A nanobody on the cluster-side face of a ferredoxin-type domain

The nanobody covers a patch of the target made of several loops, one side of a helix, a single strand residue and the chain's C-terminal tail. The middle of the patch is greasy and the edges are charged, with acidic groups on the helix and a basic group on the strand. The target is a 2Fe-2S ferredoxin-type domain-containing protein from Burkholderiales; domains of this family hold an iron-sulfur cluster through cysteine side chains. Every structure and every binding outcome described here is computed, and none has been measured in a laboratory.

Target sequence: MNTPAPRQAFTARIDGEDRVMPTPAHQTLLDSLEASGVDWPSSCREGTCGSCMGRLKQGRVRYDTQWLLLSDQDVEDGLVLPCIAYPESDLVLEGSSF

Starting nanobody sequence: QVQLAESGGGLVQAGGSLRLSCAASGRTSSLVLMGWFRQAPGKERDFVAGIYINKGRTYYADSVKGRFTITRDNYKNTLYLQMDSLKPEDTAVYYCKGLARNLDRPGFYDVWGQGTLVTVSS

Computed backbone of the complex, before any changes:
């Protein structure tokens, strides 16, 4: 059996704001934003409705699901679903799309 | 570039209905999201409803669920907001918003209409 990969301690900030927020790799981005007091839109929290959709300026996330609402091109261009996204780097967010 | 123009606002009695339209023009194939926001006097602009165009998936603010319906006509590139069971607290300037894909680099830009006033009298 392979050992689990070590946890990564990442951070995020919203572009134009000074505050840096902890966004560990093992938690969804949405949970980490809410833990820091950010009022981010959400509804289903399962990645199916799109309410949590936002934009990344910098950084990468991964999704553990085989099915994803976002197209590959939209992900590559910076759309993100924080409710099911796990950080893979430090992130700079432009904000919620809504 | 994409341009958005809202129409359909007006004065309506509480309990009534109104349908807002948002006509998109220009490079409309670049739109990935559209939605409606509203701003009441002295308040911040609040989300009302949105649609992820690629999959046609819709979502709503809790305050309007069951009363408002967002739809889009792909052929006409027009977004609609059907507002039923209107309440005085729905009084606001309603804005159409789009998120459009850049053509010459990665990323997106926002586009907003100029807004349409909805007044709901008691």

Residues are numbered sequentially along each chain shown, not by an antibody scheme. In the starting model, the binder's CDR2 lies over target residues Thr48 to Met53 and Trp67 to Ser71. Its CDR3 reaches the helix acids Asp74 and Asp77 and the strand residue Arg55, while Leu33 of CDR1 and framework residues Phe37 and Phe47 sit around the target's Phe98. This design is the first baseline, and each step changes the best design so far.

The first step is R101S, in CDR3. Once this mutation is in the sequence, affinity is predicted to be far lower, and the baseline stays as it is. Arg101 forms salt bridges with the target's Asp74 and Asp77. The model finds no trustworthy placement for the serine variant, but serine has no charge to offer the two acids, which probably accounts for much of the loss.

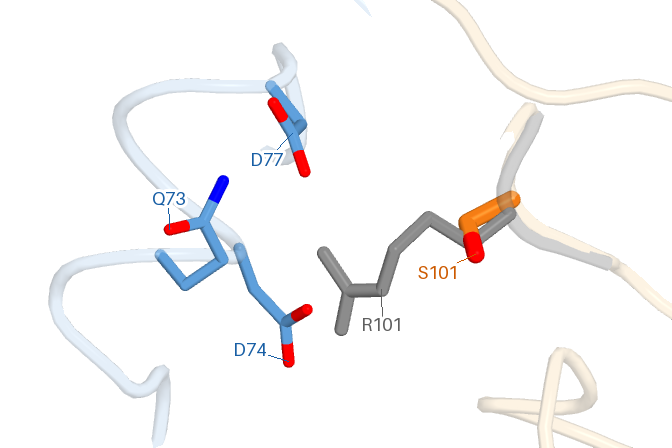
R101S in close-up, with the old side chain gray, the new one orange and target residues Gln73, Asp74 and Asp77 blue; the variant is laid onto the earlier design's pose. In every panel, a dashed line is a polar contact in that particular model; a bond that most other predictions lack is treated as absent in the text.

The next step combines K55Y/Y59N in CDR2 with K97L in CDR3. Once this variant is considered, binding to the target is expected to decrease greatly relative to the baseline, which is kept. Lys55 lies on the target's Leu69 and hydrogen-bonds to its backbone, Tyr59 covers Cys49, Gly50, Ser51 and Phe98, and Lys97 hydrogen-bonds to the backbone of Ser97 despite the nearby like charge of Arg55. The variant has no reliable pose. Losing two charges and a broad aromatic ring may all contribute, but the step cannot separate them.

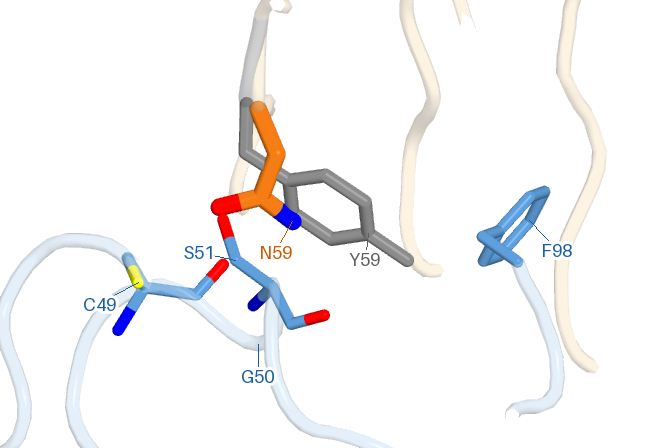
Y59N in close-up, laid onto the earlier design's pose, with target residues Cys49, Gly50, Ser51 and Phe98.

L33F follows, in CDR1. The likely effect of this mutation is that binding gets much weaker, so the baseline does not move. Leu33 nestles against the target's Met53 and Phe98. No dependable pose emerges for the phenylalanine variant; a plausible reason is that the larger ring does not fit where leucine does.

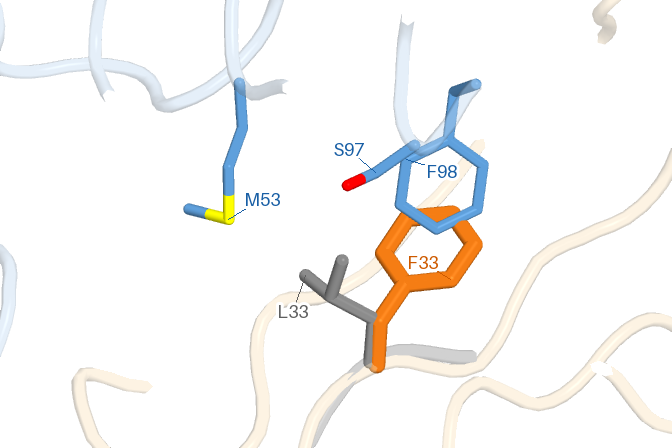
L33F in close-up, laid onto the earlier design's pose, with target residues Met53, Ser97 and Phe98.

Three CDR3 mutations come together in R101W/G107L/F108Y. By the model's reckoning, this variant is a far weaker binder than the baseline, which stands. Arg101 holds its two salt bridges, Gly107 only grazes the target's Asp77, and Phe108 rests on Asp77, Gly78 and Leu79. With no well-defined pose for the variant, blame cannot be divided, though tryptophan, like serine, cannot replace arginine's positive charge.

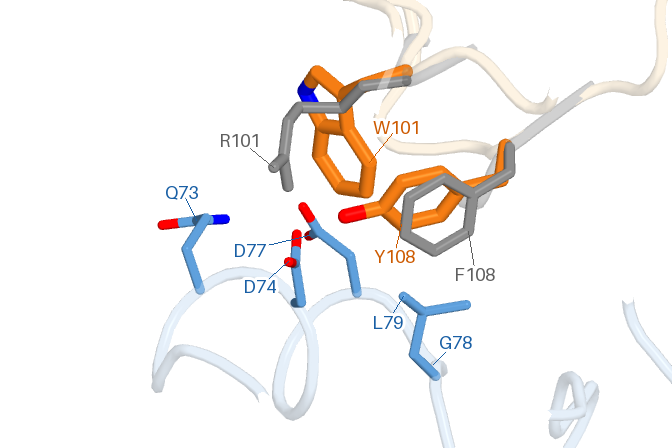
F108Y and R101W in close-up, laid onto the earlier design's pose, with target residues Gln73, Asp74, Asp77, Gly78 and Leu79.

The next variant carries N54Q in CDR2 and F108M/D110Q in CDR3. For complex formation with the target, the predicted consequence is a large loss, and the baseline is retained. Asn54 has only a marginal approach to the target's Ser71, whereas Phe108 covers part of the helix end and Asp110 forms a salt bridge with Arg55. The new side chains cannot be placed with confidence. Glutamine is neutral, so the salt bridge cannot survive, but the share owed to each mutation remains unknown.

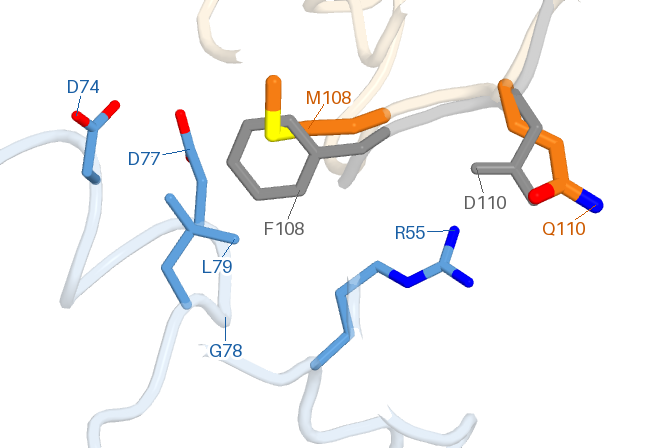
F108M and D110Q in close-up, laid onto the earlier design's pose, with target residues Arg55, Asp74, Asp77, Gly78 and Leu79.

L99S is tried alone, in CDR3. Once it is in the sequence, affinity is predicted to be far lower, and the baseline remains. Leu99 lies along the target's Arg55. The serine variant gives no pose worth trusting; serine is smaller and more polar, so it probably cannot supply the same nonpolar cover.

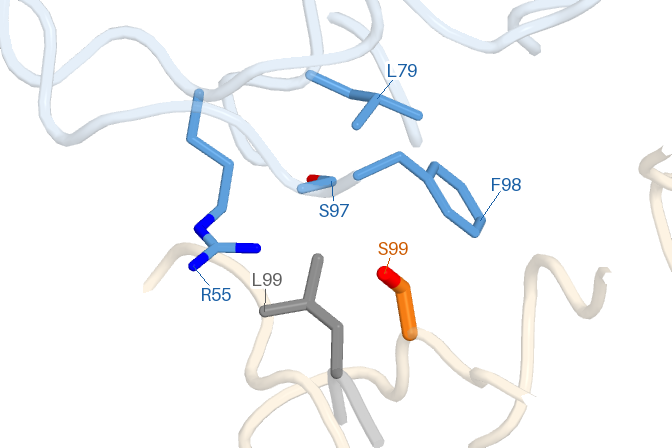
L99S in close-up, with target residues Arg55, Leu79, Ser97 and Phe98.

T58S, in CDR2, is a small change. Once this variant is considered, binding to the target is expected to stay about level with the baseline, which is not replaced. Thr58 comes only marginally near the target's Cys49, and Ser58 does the same. Removing one methyl group from a side chain with so little contact would be expected to matter little.

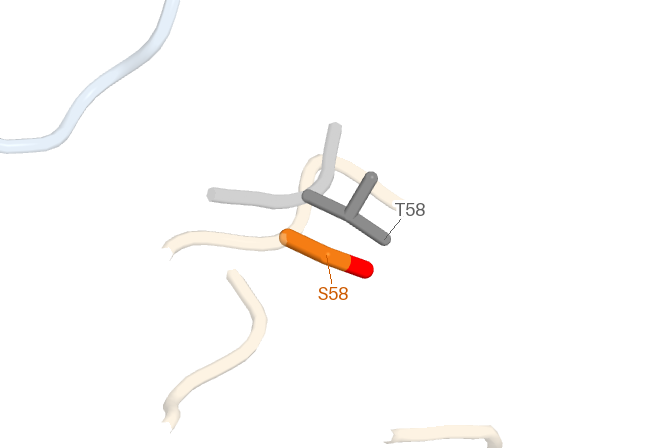
T58S in close-up; no target residue is close enough to be drawn.

G50Y puts a large side chain at the base of CDR2. The likely effect is that binding gets weaker, a clear drop but not among the largest, and the baseline is unchanged. Gly50 makes only slight contact with the target's Phe98. The tyrosine has no confidently modelled position, and its bulk is the likely problem at a site that holds a glycine.

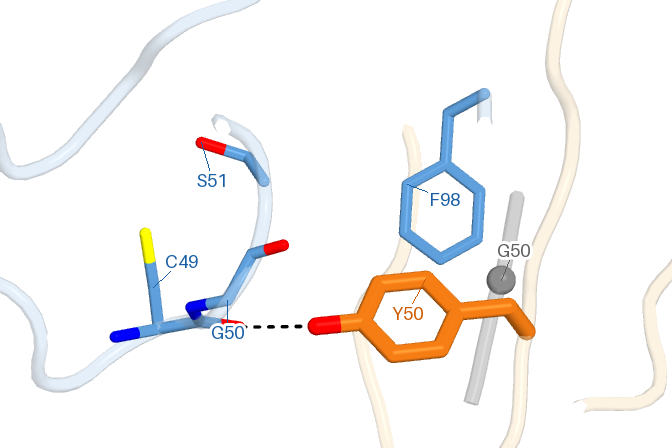
G50Y in close-up, with target residues Cys49, Gly50, Ser51 and Phe98.

L33V returns to the CDR1 position beside the C-terminal tail. By the model's reckoning, this variant is a stronger binder than the baseline, and it becomes the new one. Leu33 touches both Met53 and Phe98 of the target; Val33 keeps Phe98 and gives up Met53. Contacts alone do not explain the gain, but together with the loss for phenylalanine it suggests that a smaller side chain suits this spot.

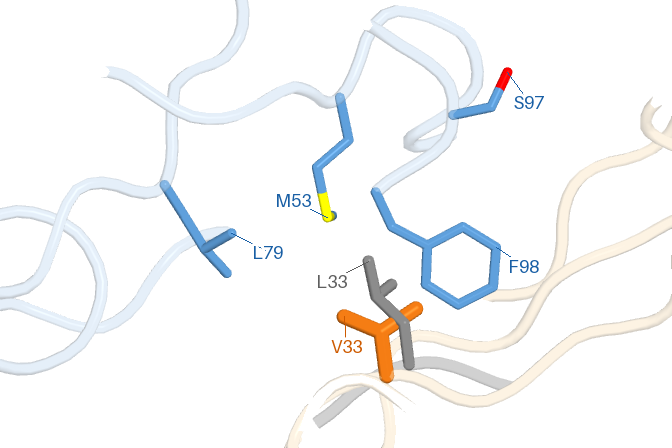
L33V in close-up, with target residues Met53, Leu79, Ser97 and Phe98.

Y52R, in CDR2, is made on the Val33 design. For complex formation with the target, the predicted consequence is a large loss, and the baseline holds. Tyr52 lies against the target's Met53, Leu69, Leu70 and Asp74, with hydrogen bonds to Asp74 and to the backbone of Ser71. No credible pose is found for arginine, and a charged side chain is probably a poor match for this mostly greasy surface, even with an acid close by.

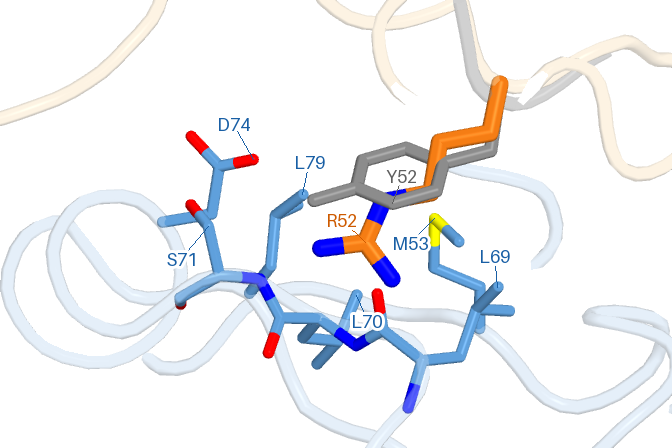
Y52R in close-up, laid onto the earlier design's pose, with target residues Met53, Leu69, Leu70, Ser71, Asp74 and Leu79.

D110E keeps the negative charge in CDR3 and lengthens the side chain. Once it is in the sequence, affinity is predicted to be far lower, so the baseline stays. Asp110 pairs with the target's Arg55. The model cannot settle on a pose with glutamate, which suggests that length matters here as well as charge.

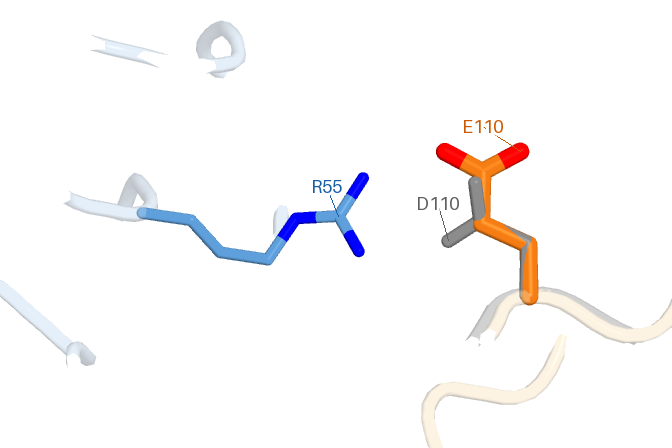
D110E in close-up, laid onto the earlier design's pose, with target residue Arg55.

R57V swaps a charged CDR2 side chain for a small greasy one. Once this variant is considered, binding to the target is expected to increase relative to the baseline, and the mutation is carried forward. In the Val33 design, Arg57 rests on the target's Leu69; Val57 keeps that contact and adds Cys49. Elsewhere, Lys97 gains a hydrogen bond to the backbone of Phe98, and Gly107 gains one from its own backbone to Asp77. A nonpolar side chain probably suits these neighbors better than a charged one.

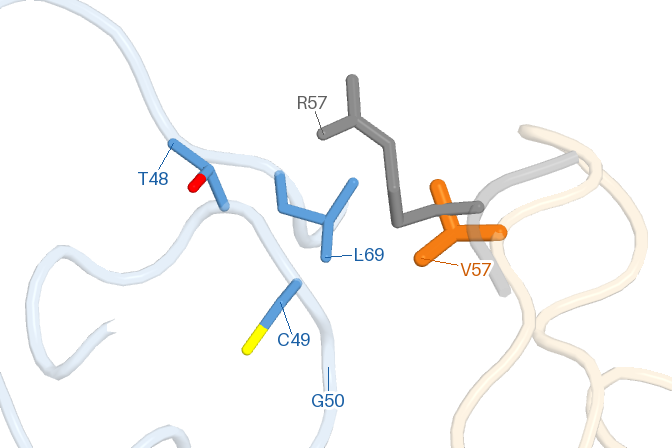
R57V in close-up, with target residues Thr48, Cys49, Gly50 and Leu69.

Y52F removes only the hydroxyl from Tyr52. The likely effect is that binding gets neither clearly stronger nor clearly weaker, and the baseline is kept. The hydrogen bonds to Asp74 and the Ser71 backbone disappear, while Phe52 lies on the target's Gly50, Met53 and Leu69. Val33 regains Met53, Lys55 adds a hydrogen bond to the Leu68 backbone, and Lys65 forms one with Ser43. Against that, Phe47 loses Ser97, Val57 loses Cys49, and Lys97 loses its bond to the Phe98 backbone. These gains and losses may roughly cancel.

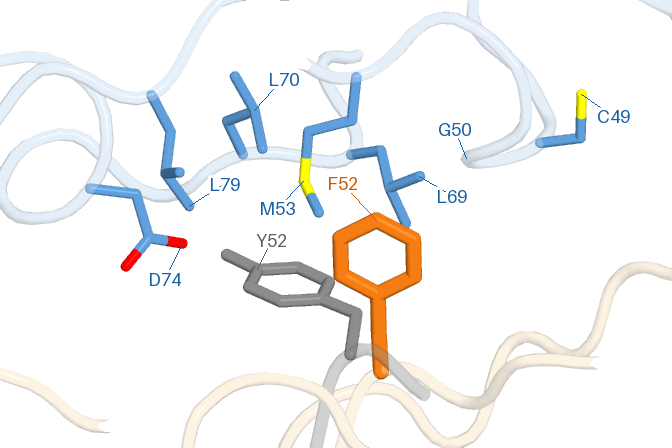
Y52F in close-up, with target residues Cys49, Gly50, Met53, Leu69, Leu70, Asp74 and Leu79.

Y52F is then tested again with I53V in CDR2 and N102L in CDR3. By the model's reckoning, Y52F/I53V/N102L is a stronger binder than the baseline and replaces it. Phe52 makes the same contacts as before, and the gains by Val33, Lys55 and Lys65 recur. Phe47 again loses Ser97, Val57 loses Cys49, and Gly107 loses its hydrogen bond to Asp77. Since Y52F alone leaves the prediction about level, the improvement seems to need I53V, N102L or both, yet neither position has a steady target contact before or after. The contacts do not explain why they help.

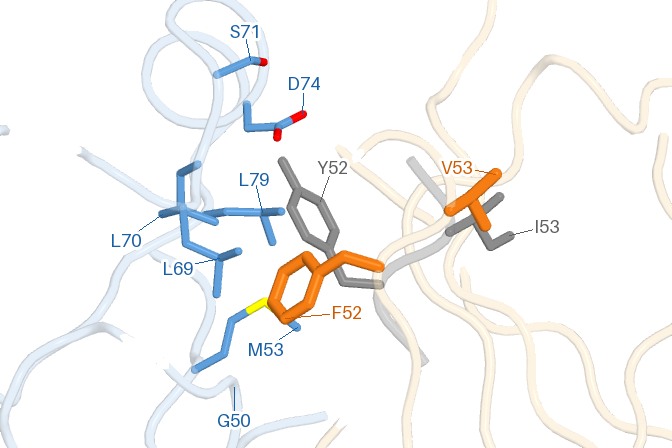
Y52F and I53V in close-up, with target residues Gly50, Met53, Leu69, Leu70, Ser71, Asp74 and Leu79.

F108W enlarges the aromatic side chain in CDR3. For complex formation with the target, the predicted consequence is a large loss, and the baseline is not updated. Phe108 touches the target's Asp77 and Leu79; Trp108 touches both and also Arg55 and Gly78. However, Leu99 comes off Arg55 and Pro106 comes off Asp77. The bigger ring probably displaces its neighbors, so more contact at one residue does not mean a better interface.

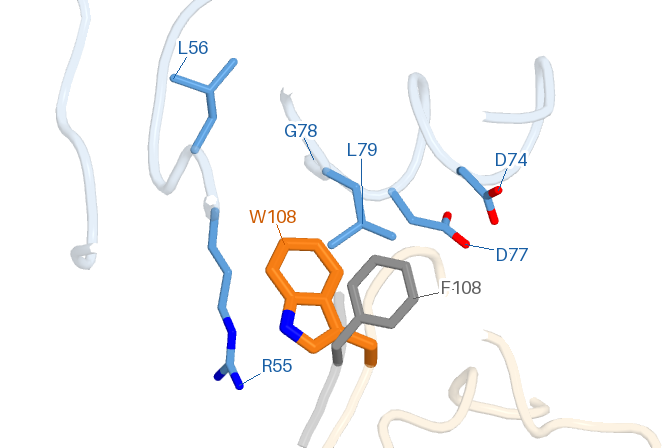
F108W in close-up, with target residues Arg55, Leu56, Asp74, Asp77, Gly78 and Leu79.

The next variant joins N54H/Y59H in CDR2 with Y109D in CDR3. Once these mutations are in the sequence, affinity is predicted to be higher, and the variant becomes the baseline. Tyr59 lies on the target's Cys49, Gly50 and Ser51; His59 keeps the last two. Residues 54 and 109 have no steady target contact in either form. Phe47 regains Ser97, Lys55 reaches Trp67 and Val57 regains Cys49, while Leu99 loses Leu79 and Pro106 loses Asp77. The smaller ring at 59 may leave room for these shifts, but no single mutation can be credited.

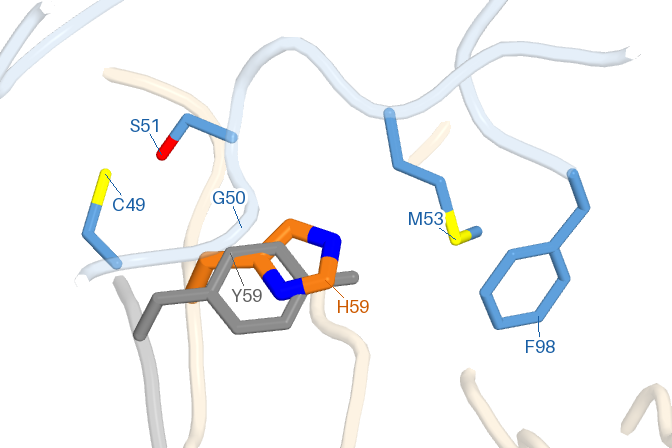
Y59H in close-up, with target residues Cys49, Gly50, Ser51, Met53 and Phe98.

K97M tests the CDR3 lysine by itself. Once this variant is considered, binding to the target is expected to decrease greatly relative to the baseline, which remains in place. Lys97 rests on the target's Phe98 while its charge sits near that of Arg55. Removing a like charge might look helpful, yet methionine leaves no firm pose. The listed contacts do not fully explain why the lysine matters so much.

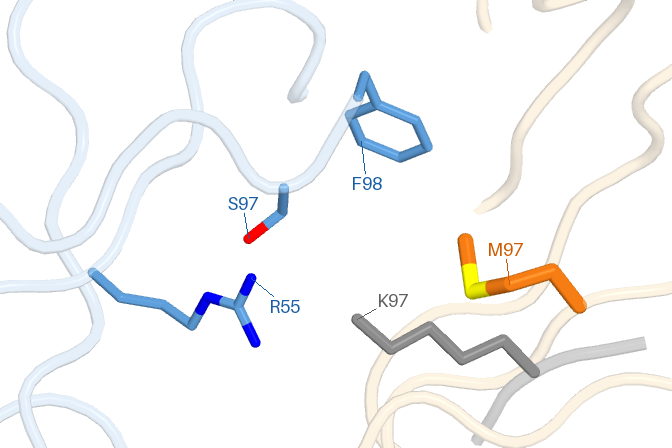
K97M in close-up, with target residues Arg55, Ser97 and Phe98.

V33I/K55R/H59Y changes one CDR1 and two CDR2 positions. The likely effect is that binding gets weaker, a clear loss though not a drastic one, and the baseline is not replaced. Ile33 still meets the target's Met53 and Phe98, and Tyr59 still meets Gly50 and Ser51. Arg55 of the binder stays on Trp67 and Leu69 and keeps its hydrogen bond to the Leu68 backbone, but loses the one to the Leu69 backbone. That lost bond may contribute, though the three mutations are not separated.

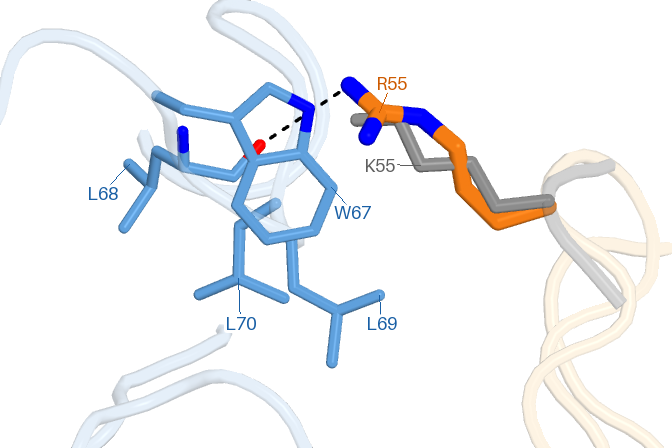
K55R in close-up, with target residues Trp67, Leu68, Leu69 and Leu70.

The best design overall is therefore the one reached with N54H/Y59H/Y109D. It differs from the start by L33V, Y52F, I53V, N54H, R57V, Y59H, N102L and Y109D, is predicted to bind far better than the starting nanobody, and has a confidently modelled interface.

Final nanobody sequence: QVQLAESGGGLVQAGGSLRLSCAASGRTSSLVVMGWFRQAPGKERDFVAGIFVHKGVTHYADSVKGRFTITRDNYKNTLYLQMDSLKPEDTAVYYCKGLARLLDRPGFDDVWGQGTLVTVSS

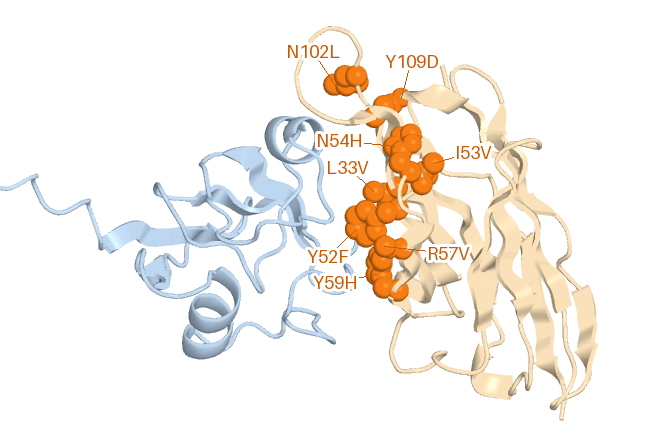
The whole final complex, with the target pale blue, the binder pale orange and the side chains that differ from the start shown as orange spheres.

What this target wants, as far as the predictions go, is a charged CDR3 beside a compact, mostly nonpolar CDR2. At binder position 101 they favor arginine, facing Asp74 and Asp77; at 110 they favor aspartate, facing Arg55, with even glutamate predicted to be much worse. Position 99 needs a greasy side chain such as leucine over Arg55. Position 108 favors phenylalanine: tryptophan alone is predicted to do badly, while tyrosine and methionine fail only in combinations. Lysine at 97 is worth keeping despite its like-charged neighbor.

Around the Cys49 loop and Leu69, the predictions favor valine at 57 and a flat aromatic at 52, where phenylalanine and tyrosine rank about level and arginine does not work. Position 33, next to Phe98, favors valine over leucine and disfavors phenylalanine; isoleucine appears only in a weaker combination. Lysine at 55 looks better than tyrosine or arginine, and histidine at 59 looks promising, but those comparisons all come from combined mutations. Glycine at 50 should stay small. The main things to avoid are losing the charges that face Asp74, Asp77 and Arg55, and adding bulk where the fit is already close. Positions 53, 54, 102 and 109 lack steady contacts, so their part in the predicted gains remains open.